# An Antibody Against the Helical Face of a DUF3077 Protein

An arginine lies near the middle of a helical surface on the target, a DUF3077 domain-containing protein from Pseudomonas, with acidic and hydrophobic side chains around it. The binder is an antibody Fv. All structures and binding outcomes here are computational predictions, not measurements.

Target sequence: MLKITPAQPLPTVEDSLNHAVELLRCASATAYETGDHLHGTQRDLAFAVMHLIDLARGAVEKSLDRLEA

Starting heavy and light chains: VH: EVQLVQSGAEVKKPGESLKISCKGSGYTFHFSEIGWVRQMPGKGLEWMGIIFPYNSVTRYSPSFQGQVTISADKSITTAYLQWSSLKASDTAMYYCARSIPRLGGTYAYWGQGTLVTVSS VL: DIVMTQTPLSSPVTLGQPASISCRSSQSLVNYNGYNQLSWLQQRPGQPPRLLIYKGSNRASGVPDRFSGSGAGTDFTLKISRVEAEDVGVYYCMQNLGYKYTFGGGTKVEIK

This is the structural model for those sequences.
Amino acid sequence: MLKITPAQPLPTVEDSLNHAVELLRCASATAYETGDHLHGTQRDLAFAVMHLIDLARGAVEKSLDRLEA
Amino acid sequence: EVQLVQSGAEVKKPGESLKISCKGSGYTFHFSEIGWVRQMPGKGLEWMGIIFPYNSVTRYSPSFQGQVTISADKSITTAYLQWSSLKASDTAMYYCARSIPRLGGTYAYWGQGTLVTVSS
Amino acid sequence: DIVMTQTPLSSPVTLGQPASISCRSSQSLVNYNGYNQLSWLQQRPGQPPRLLIYKGSNRASGVPDRFSGSGAGTDFTLKISRVEAEDVGVYYCMQNLGYKYTFGGGTKVEIK
Repeated sequence: MLKITPAQPLPTVEDSLNHAVELLRCASATAYETGDHLHGTQRDLAFAVMHLIDLARGAVEKSLDRLEA
Repeated sequence: EVQLVQSGAEVKKPGESLKISCKGSGYTFHFSEIGWVRQMPGKGLEWMGIIFPYNSVTRYSPSFQGQVTISADKSITTAYLQWSSLKASDTAMYYCARSIPRLGGTYAYWGQGTLVTVSS
Repeated sequence: DIVMTQTPLSSPVTLGQPASISCRSSQSLVNYNGYNQLSWLQQRPGQPPRLLIYKGSNRASGVPDRFSGSGAGTDFTLKISRVEAEDVGVYYCMQNLGYKYTFGGGTKVEIK
């Protein structure tokens, strides 16, 4: 009988959330850089995206804190 | 297993160019930001800036904006700090550091440092 | 930019006695999640910095429990309950609110 070796380990929930935080940090910095080079309404929209990304990052960070509990 | 290994000490003259490196291993390099920190002889730590290797977005401390260039090459998991024209006041120890999201984005891993000496 | 003011500049301490280092920021370091974006670093002579405390009060892995961080908002304290010879070095507070990092001026701890 063939012995079934498990596939590569799946990312844990913690691994996935840490990865999401890293992406959101990068996205926030990217939005800031974009907005810093814009004017008027387009600048305001870029910074609004940055703020939304920061809020999302905060929510993920809270989920990570709960996993430590 | 996470390691940041920096290039060796440099002795330079004013006006020369220089590029020092920080090679990361034991983690997914292109998703983690790398910061650079200066320490002048006998002085404290000064944050110079960060790079996100994924898309090369950088942020600089105002004191270093336009004074240095931070870059990265994902294919060899290496970040760089570069001067086009060194000054004697650039004599310092230079550290790279990696921020860790689980720890609140603080610098948990540090390179060993690269001593840069600029003298006539 | 956020200014970090650290006191004292030097802390000579008798071996086995406590040390206390203060750090004050020009703005609150509390983030959206309510935790403090404040860290403490140790730099032993001739070595790179080492993380001791993150998020104001959490010890990093491998850091002895004689090190403790306290405070919130703008005022933070690092305490070493009983200073050992290996604790000689310079201690820095560091903030990272908003992807910009600022260090305090440093406090030299030495044995007298």

Residues are numbered sequentially along each chain, and each trial is compared with the baseline, the best design so far.

## Around target Arg25

The first trial, heavy Glu33Thr in CDR-H1, ranks worse. In the starting model, this glutamate forms a salt bridge with target Arg25. Threonine is shorter and uncharged, so the bridge is probably lost, although the variant cannot be placed reliably on the target.

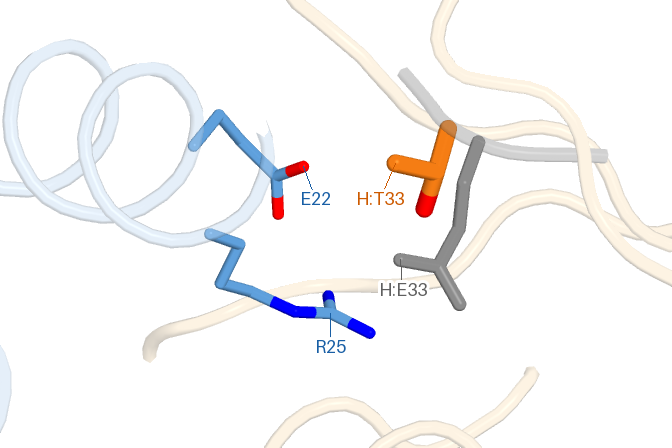
Heavy Glu33Thr is shown with the old side chain in gray, the new one in orange, and target Glu22 and Arg25 in blue. Each close-up shows one of several predicted models, with close polar atoms joined by dashes; some don't hold up in repeat predictions, and the text doesn't count them.

Light Tyr99Arg, in CDR-L3, gives a large predicted loss. The tyrosine rests against target Arg25 and Ser28 and hydrogen-bonds to target Arg57. The variant's binding mode is uncertain, but trading an aromatic ring for a positive charge near two arginines plausibly costs packing and adds repulsion.

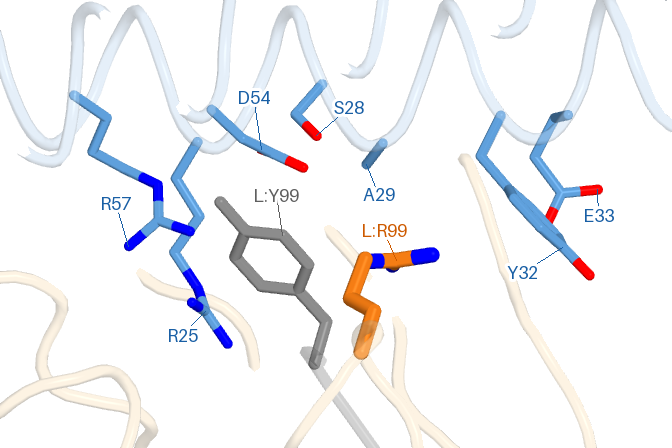
Light Tyr99Arg is shown near target Arg25, Ser28 and Arg57.

Heavy Glu33Gln is disfavored by the calculation, and no dependable complex emerges. Glutamine keeps the length of glutamate and can still form hydrogen bonds, which suggests that the negative charge is what matters opposite target Arg25.

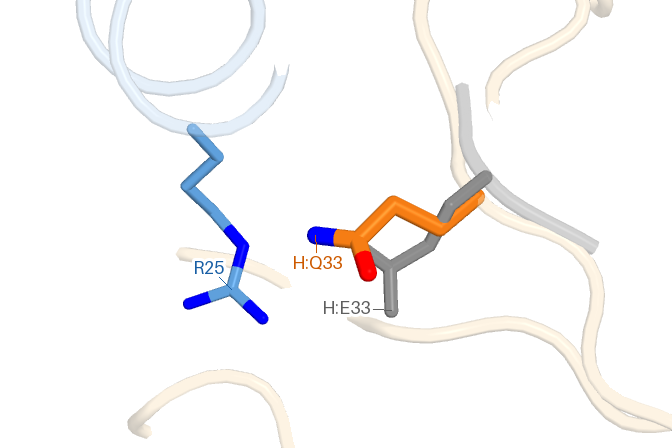
Heavy Glu33Gln is shown beside target Arg25.

Combining heavy Glu33Asp with light Tyr101Ser ranks far worse. Aspartate keeps the charge but may fall short of target Arg25, while serine removes a CDR-L3 ring that grazes the same arginine. The new geometry is unresolved, and the two effects cannot be separated.

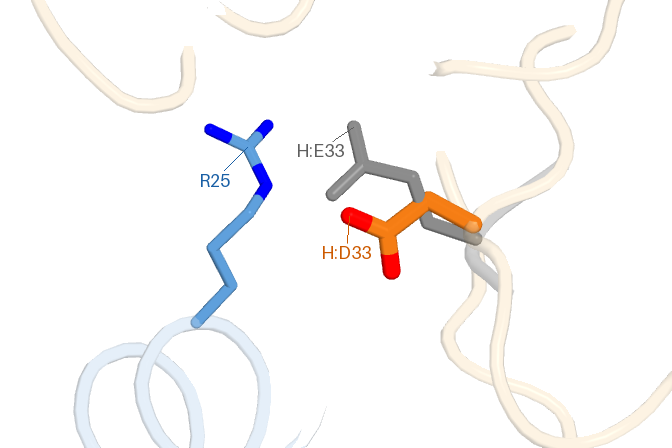
Heavy Glu33Asp is overlaid on the baseline complex beside target Arg25.

## CDR-H3 and the flanking loops

Heavy Arg102Gln together with light Tyr35Phe is strongly disfavored. The CDR-H3 arginine forms a salt bridge with target Glu14, and the CDR-L1 tyrosine brushes target Glu61 and Asp65. Removing a charge and a hydroxyl may leave these acids with poorer partners, though there is no trustworthy model to confirm it.

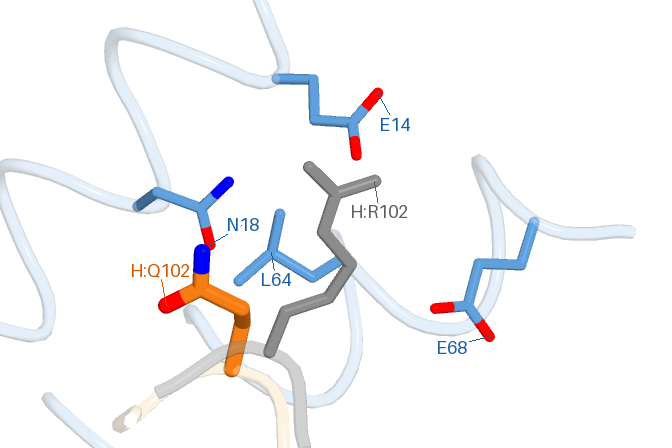
Heavy Arg102Gln is overlaid on the baseline complex near target Glu14, Asn18, Leu64 and Glu68.

Heavy Pro101Ile with light Asn33Gln leads to a large predicted loss. The proline lies against target Val21 and Glu22, and the asparagine hydrogen-bonds to target Glu61 and the backbone of target Gly58. Either larger replacement could disturb a close fit, but their positions remain uncertain.

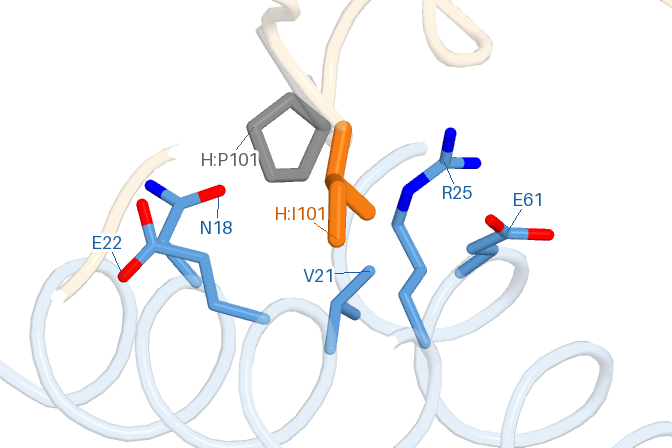
Heavy Pro101Ile is overlaid on the baseline complex near target Val21, Glu22 and Arg25.

The pair heavy Pro101His and heavy Arg102Ser ranks far worse and yields no reliable arrangement. Histidine may crowd target Val21 and Glu22, and serine cannot replace the salt bridge to target Glu14.

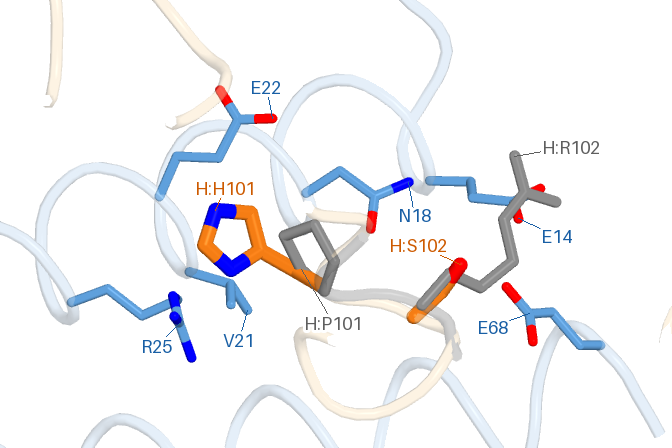
Heavy Pro101His and Arg102Ser are shown with target Glu14, Val21 and Glu22.

Heavy Phe31Asn, in CDR-H1, leaves the ranking about the same and is not kept. Phenylalanine covers target His19, Glu22 and Leu23, whereas asparagine only skims Glu22. New packing elsewhere may compensate: heavy Tyr54 meets target Leu23, and light Tyr32 meets target Gly58.

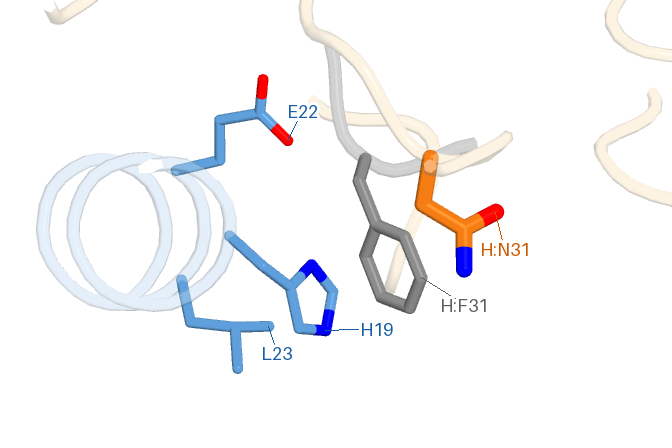
Heavy Phe31Asn is shown against target His19, Glu22 and Leu23.

## Target Tyr32 and the acidic edge

Light Gly98Leu, in CDR-L3, ranks better and becomes the baseline. Glycine makes no lasting contact, but leucine reaches the ring of target Tyr32, probably burying more nonpolar surface.

The antibody also shifts on the target. Heavy Arg59 gains a salt bridge to target Asp36, and heavy Arg102 exchanges target Glu14 for Asp65. Light Asn33 gives up its packing against target Gly58 and hydrogen-bonds to the backbone of target Asp54. The predicted gain may therefore arise partly away from the mutation.

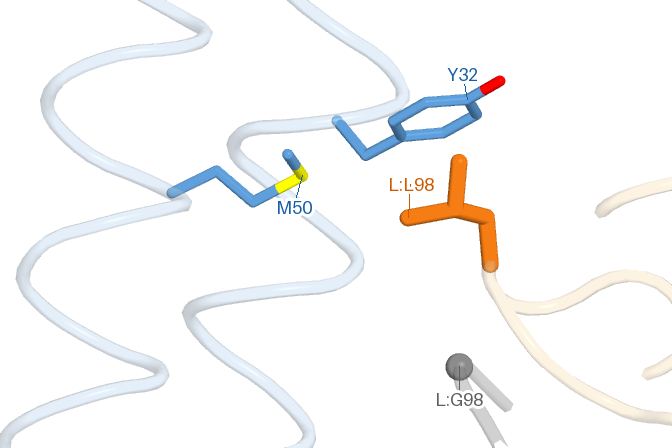
Light Gly98Leu is shown with target Tyr32 and Met50.

On this baseline, heavy Arg102Met is strongly disfavored by the calculation. The arginine now forms salt bridges with target Asp65 and Glu68, hydrogen-bonds to target Asn18 and leans on target Leu64. Methionine could imitate the packing but not the charge pairing, a likely explanation even though the variant's placement is unsettled.

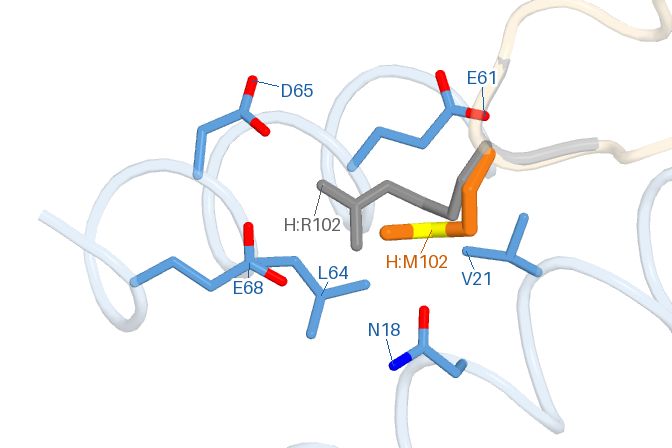
Heavy Arg102Met is overlaid on the baseline complex near target Asn18, Leu64, Asp65 and Glu68.

Heavy Arg98Tyr with light Asn33His brings a large predicted loss. In the baseline, the arginine has only a marginal contact with target Glu22, while the asparagine bonds to the backbone of target Asp54. A ring may fit poorly at either position, but the complex is too uncertain to say which.

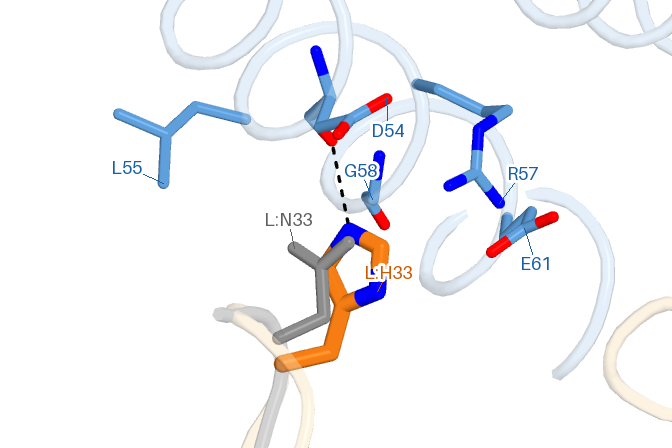
Light Asn33His is shown near target Asp54, Gly58 and Glu61.

Light Tyr99Phe is favored by the calculation and joins light Leu98 in the baseline. The ring keeps its packing against target Arg25, Ser28, Ala29 and Tyr32, while the hydrogen bonds to target Ser28 and Asp54 disappear. Burying a hydroxyl means stripping away its water, and those bonds may not repay that cost. Taken with the arginine trial, this points to the ring as the useful feature.

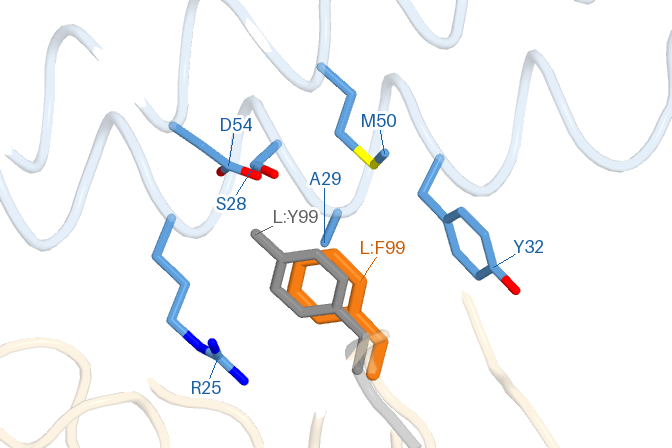
Light Tyr99Phe is shown among target Arg25, Ser28, Ala29, Tyr32 and Asp54.

## The loops over target Val21, Glu22 and Arg25

Heavy Gly104Ala, in CDR-H3, ranks worse. The added methyl group presses against target Arg25, which glycine scarcely reaches, but heavy Glu33 and Pro101 lose their packing on that arginine. Gains elsewhere, including polar contacts from heavy Ser32 and Arg98 to target Glu22, do not rescue the variant. Alanine may displace better partners or strain the loop.

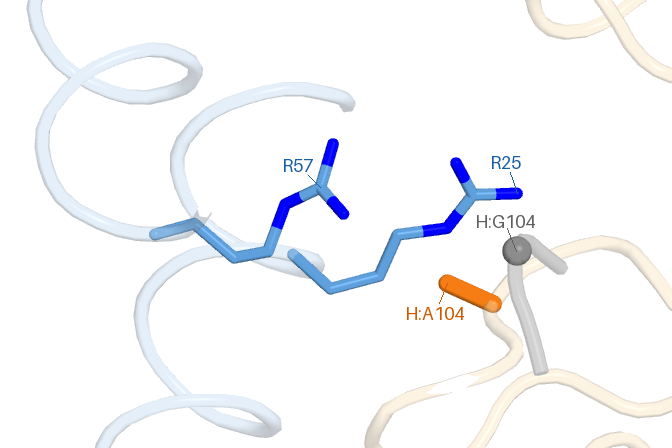
Heavy Gly104Ala is shown with target Arg25 and Arg57.

Heavy Glu33Trp combined with light Lys55Tyr is strongly disfavored by the calculation, which finds no convincing complex. Tryptophan replaces the acidic partner of target Arg25 with a bulky neutral ring. That fits the earlier losses at this position, although the CDR-L2 lysine, in slight contact with target Glu61, may also contribute.

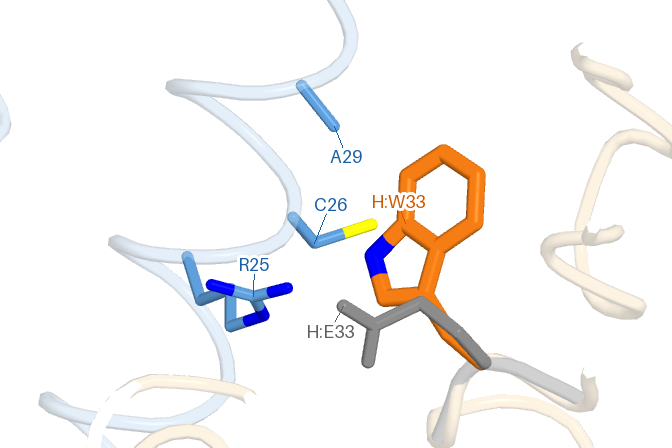
Heavy Glu33Trp is overlaid on the baseline complex near target Arg25, Cys26 and Ala29.

Heavy Arg98His ranks level with the baseline and is not carried forward. Arginine only grazes target Glu22 here, and histidine makes no persistent contact, so there seems little to lose. Heavy Glu33 stops packing against target Arg25 but keeps its salt bridge.

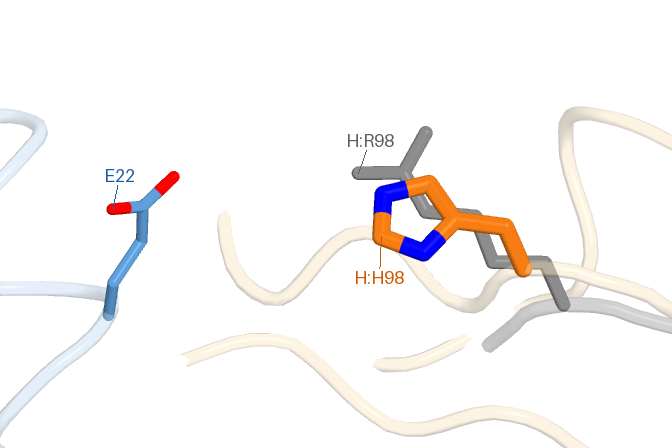
Heavy Arg98His is shown beside target Glu22.

Heavy Ser99Glu, also in CDR-H3, makes essentially no predicted difference, so the baseline stands. Serine hardly reaches target Arg25, whereas the new glutamate packs against it and forms a salt bridge. Heavy Glu33, however, loses both of those interactions. One acid apparently substitutes for the other, and added contacts from heavy Arg102 to target Asn18, Val21 and Glu61 bring no net advantage.

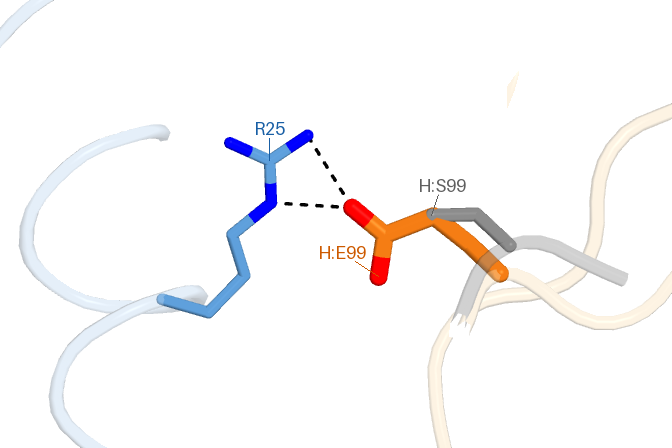
Heavy Ser99Glu is shown beside target Arg25.

Heavy Pro101Trp produces a large predicted loss. Proline sits against target Glu22 and Arg25, while tryptophan spreads across target Val21, Arg25, Glu61 and Leu64. Heavy Glu33 loses its packing on target Arg25, heavy Arg102 leaves target Leu64, and light Tyr32 moves from target His51 to Asp54 and Arg57. The large ring seems to make its contacts at its neighbors' expense.

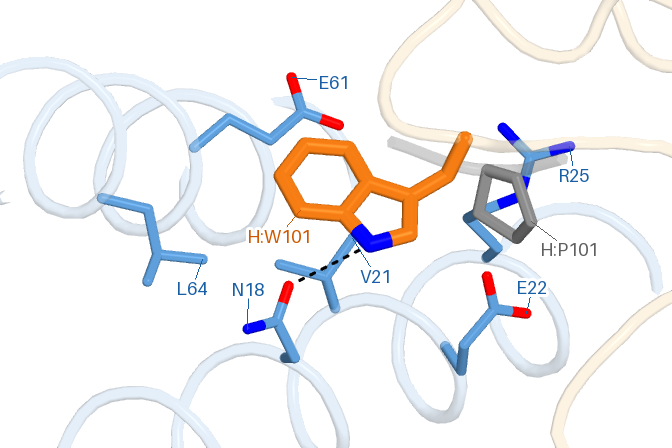
Heavy Pro101Trp is shown among target Val21, Arg25, Glu61 and Leu64.

Heavy Pro101Ala with light Tyr32Val gives a predicted gain, and both mutations are kept. Alanine retains the packing against target Glu22 and Arg25 and adds target Val21. In CDR-L1, the tyrosine's packing and hydrogen bond with target His51 give way to valine resting on target Asp54 and Leu55. Smaller side chains may let the loops settle more comfortably, but neither mutation is tested alone.

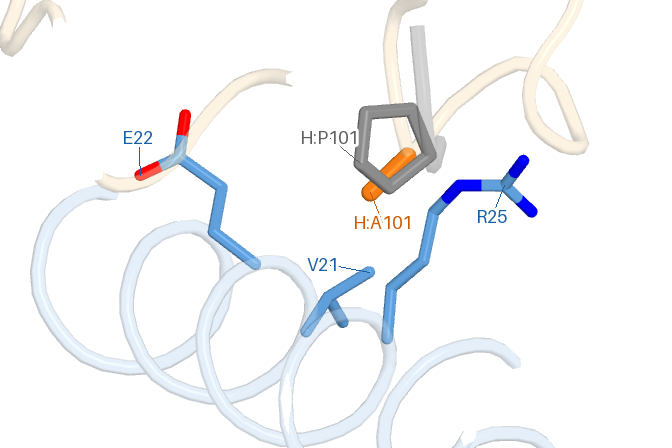
Heavy Pro101Ala is shown with target Val21, Glu22 and Arg25.

## The whole interface

The best design carries heavy Pro101Ala and light Tyr32Val, Gly98Leu and Tyr99Phe. It ranks far better than the start, and its interface is predicted with confidence.

Final heavy and light chains: VH: EVQLVQSGAEVKKPGESLKISCKGSGYTFHFSEIGWVRQMPGKGLEWMGIIFPYNSVTRYSPSFQGQVTISADKSITTAYLQWSSLKASDTAMYYCARSIARLGGTYAYWGQGTLVTVSS VL: DIVMTQTPLSSPVTLGQPASISCRSSQSLVNVNGYNQLSWLQQRPGQPPRLLIYKGSNRASGVPDRFSGSGAGTDFTLKISRVEAEDVGVYYCMQNLLFKYTFGGGTKVEIK

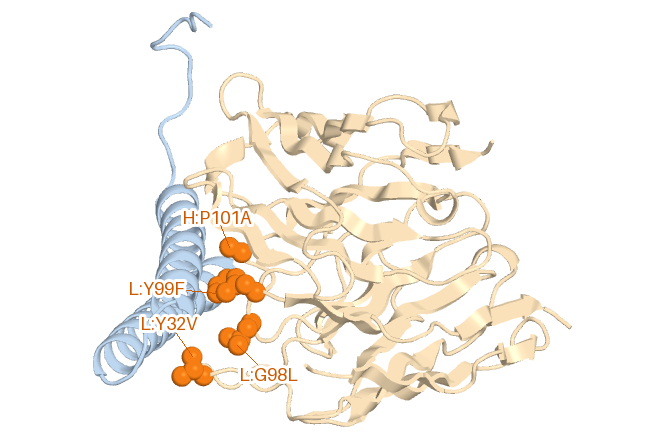
The final complex is shown with the target in pale blue, the binder in pale orange, and side chains that differ from the start as orange spheres.

The predictions favor complementary charges at the center and edge of this site: glutamate at heavy 33 for target Arg25, and arginine at heavy 102 for target Asp65 and Glu68. Heavy Arg59 also pairs with target Glu33 and Asp36, though no trial tests it.

Around target Tyr32 they favor nonpolar packing, with leucine at light 98 and phenylalanine at light 99. Compact side chains, alanine at heavy 101 and valine at light 32, are favored as a pair. Heavy 31 tolerates asparagine and heavy 98 tolerates histidine.

The calculations argue against neutralizing heavy 33 or 102, placing arginine at light 99, or adding bulk at heavy 101 or 104. Near target Arg25, a new contact is expected to offer little if it displaces an existing one.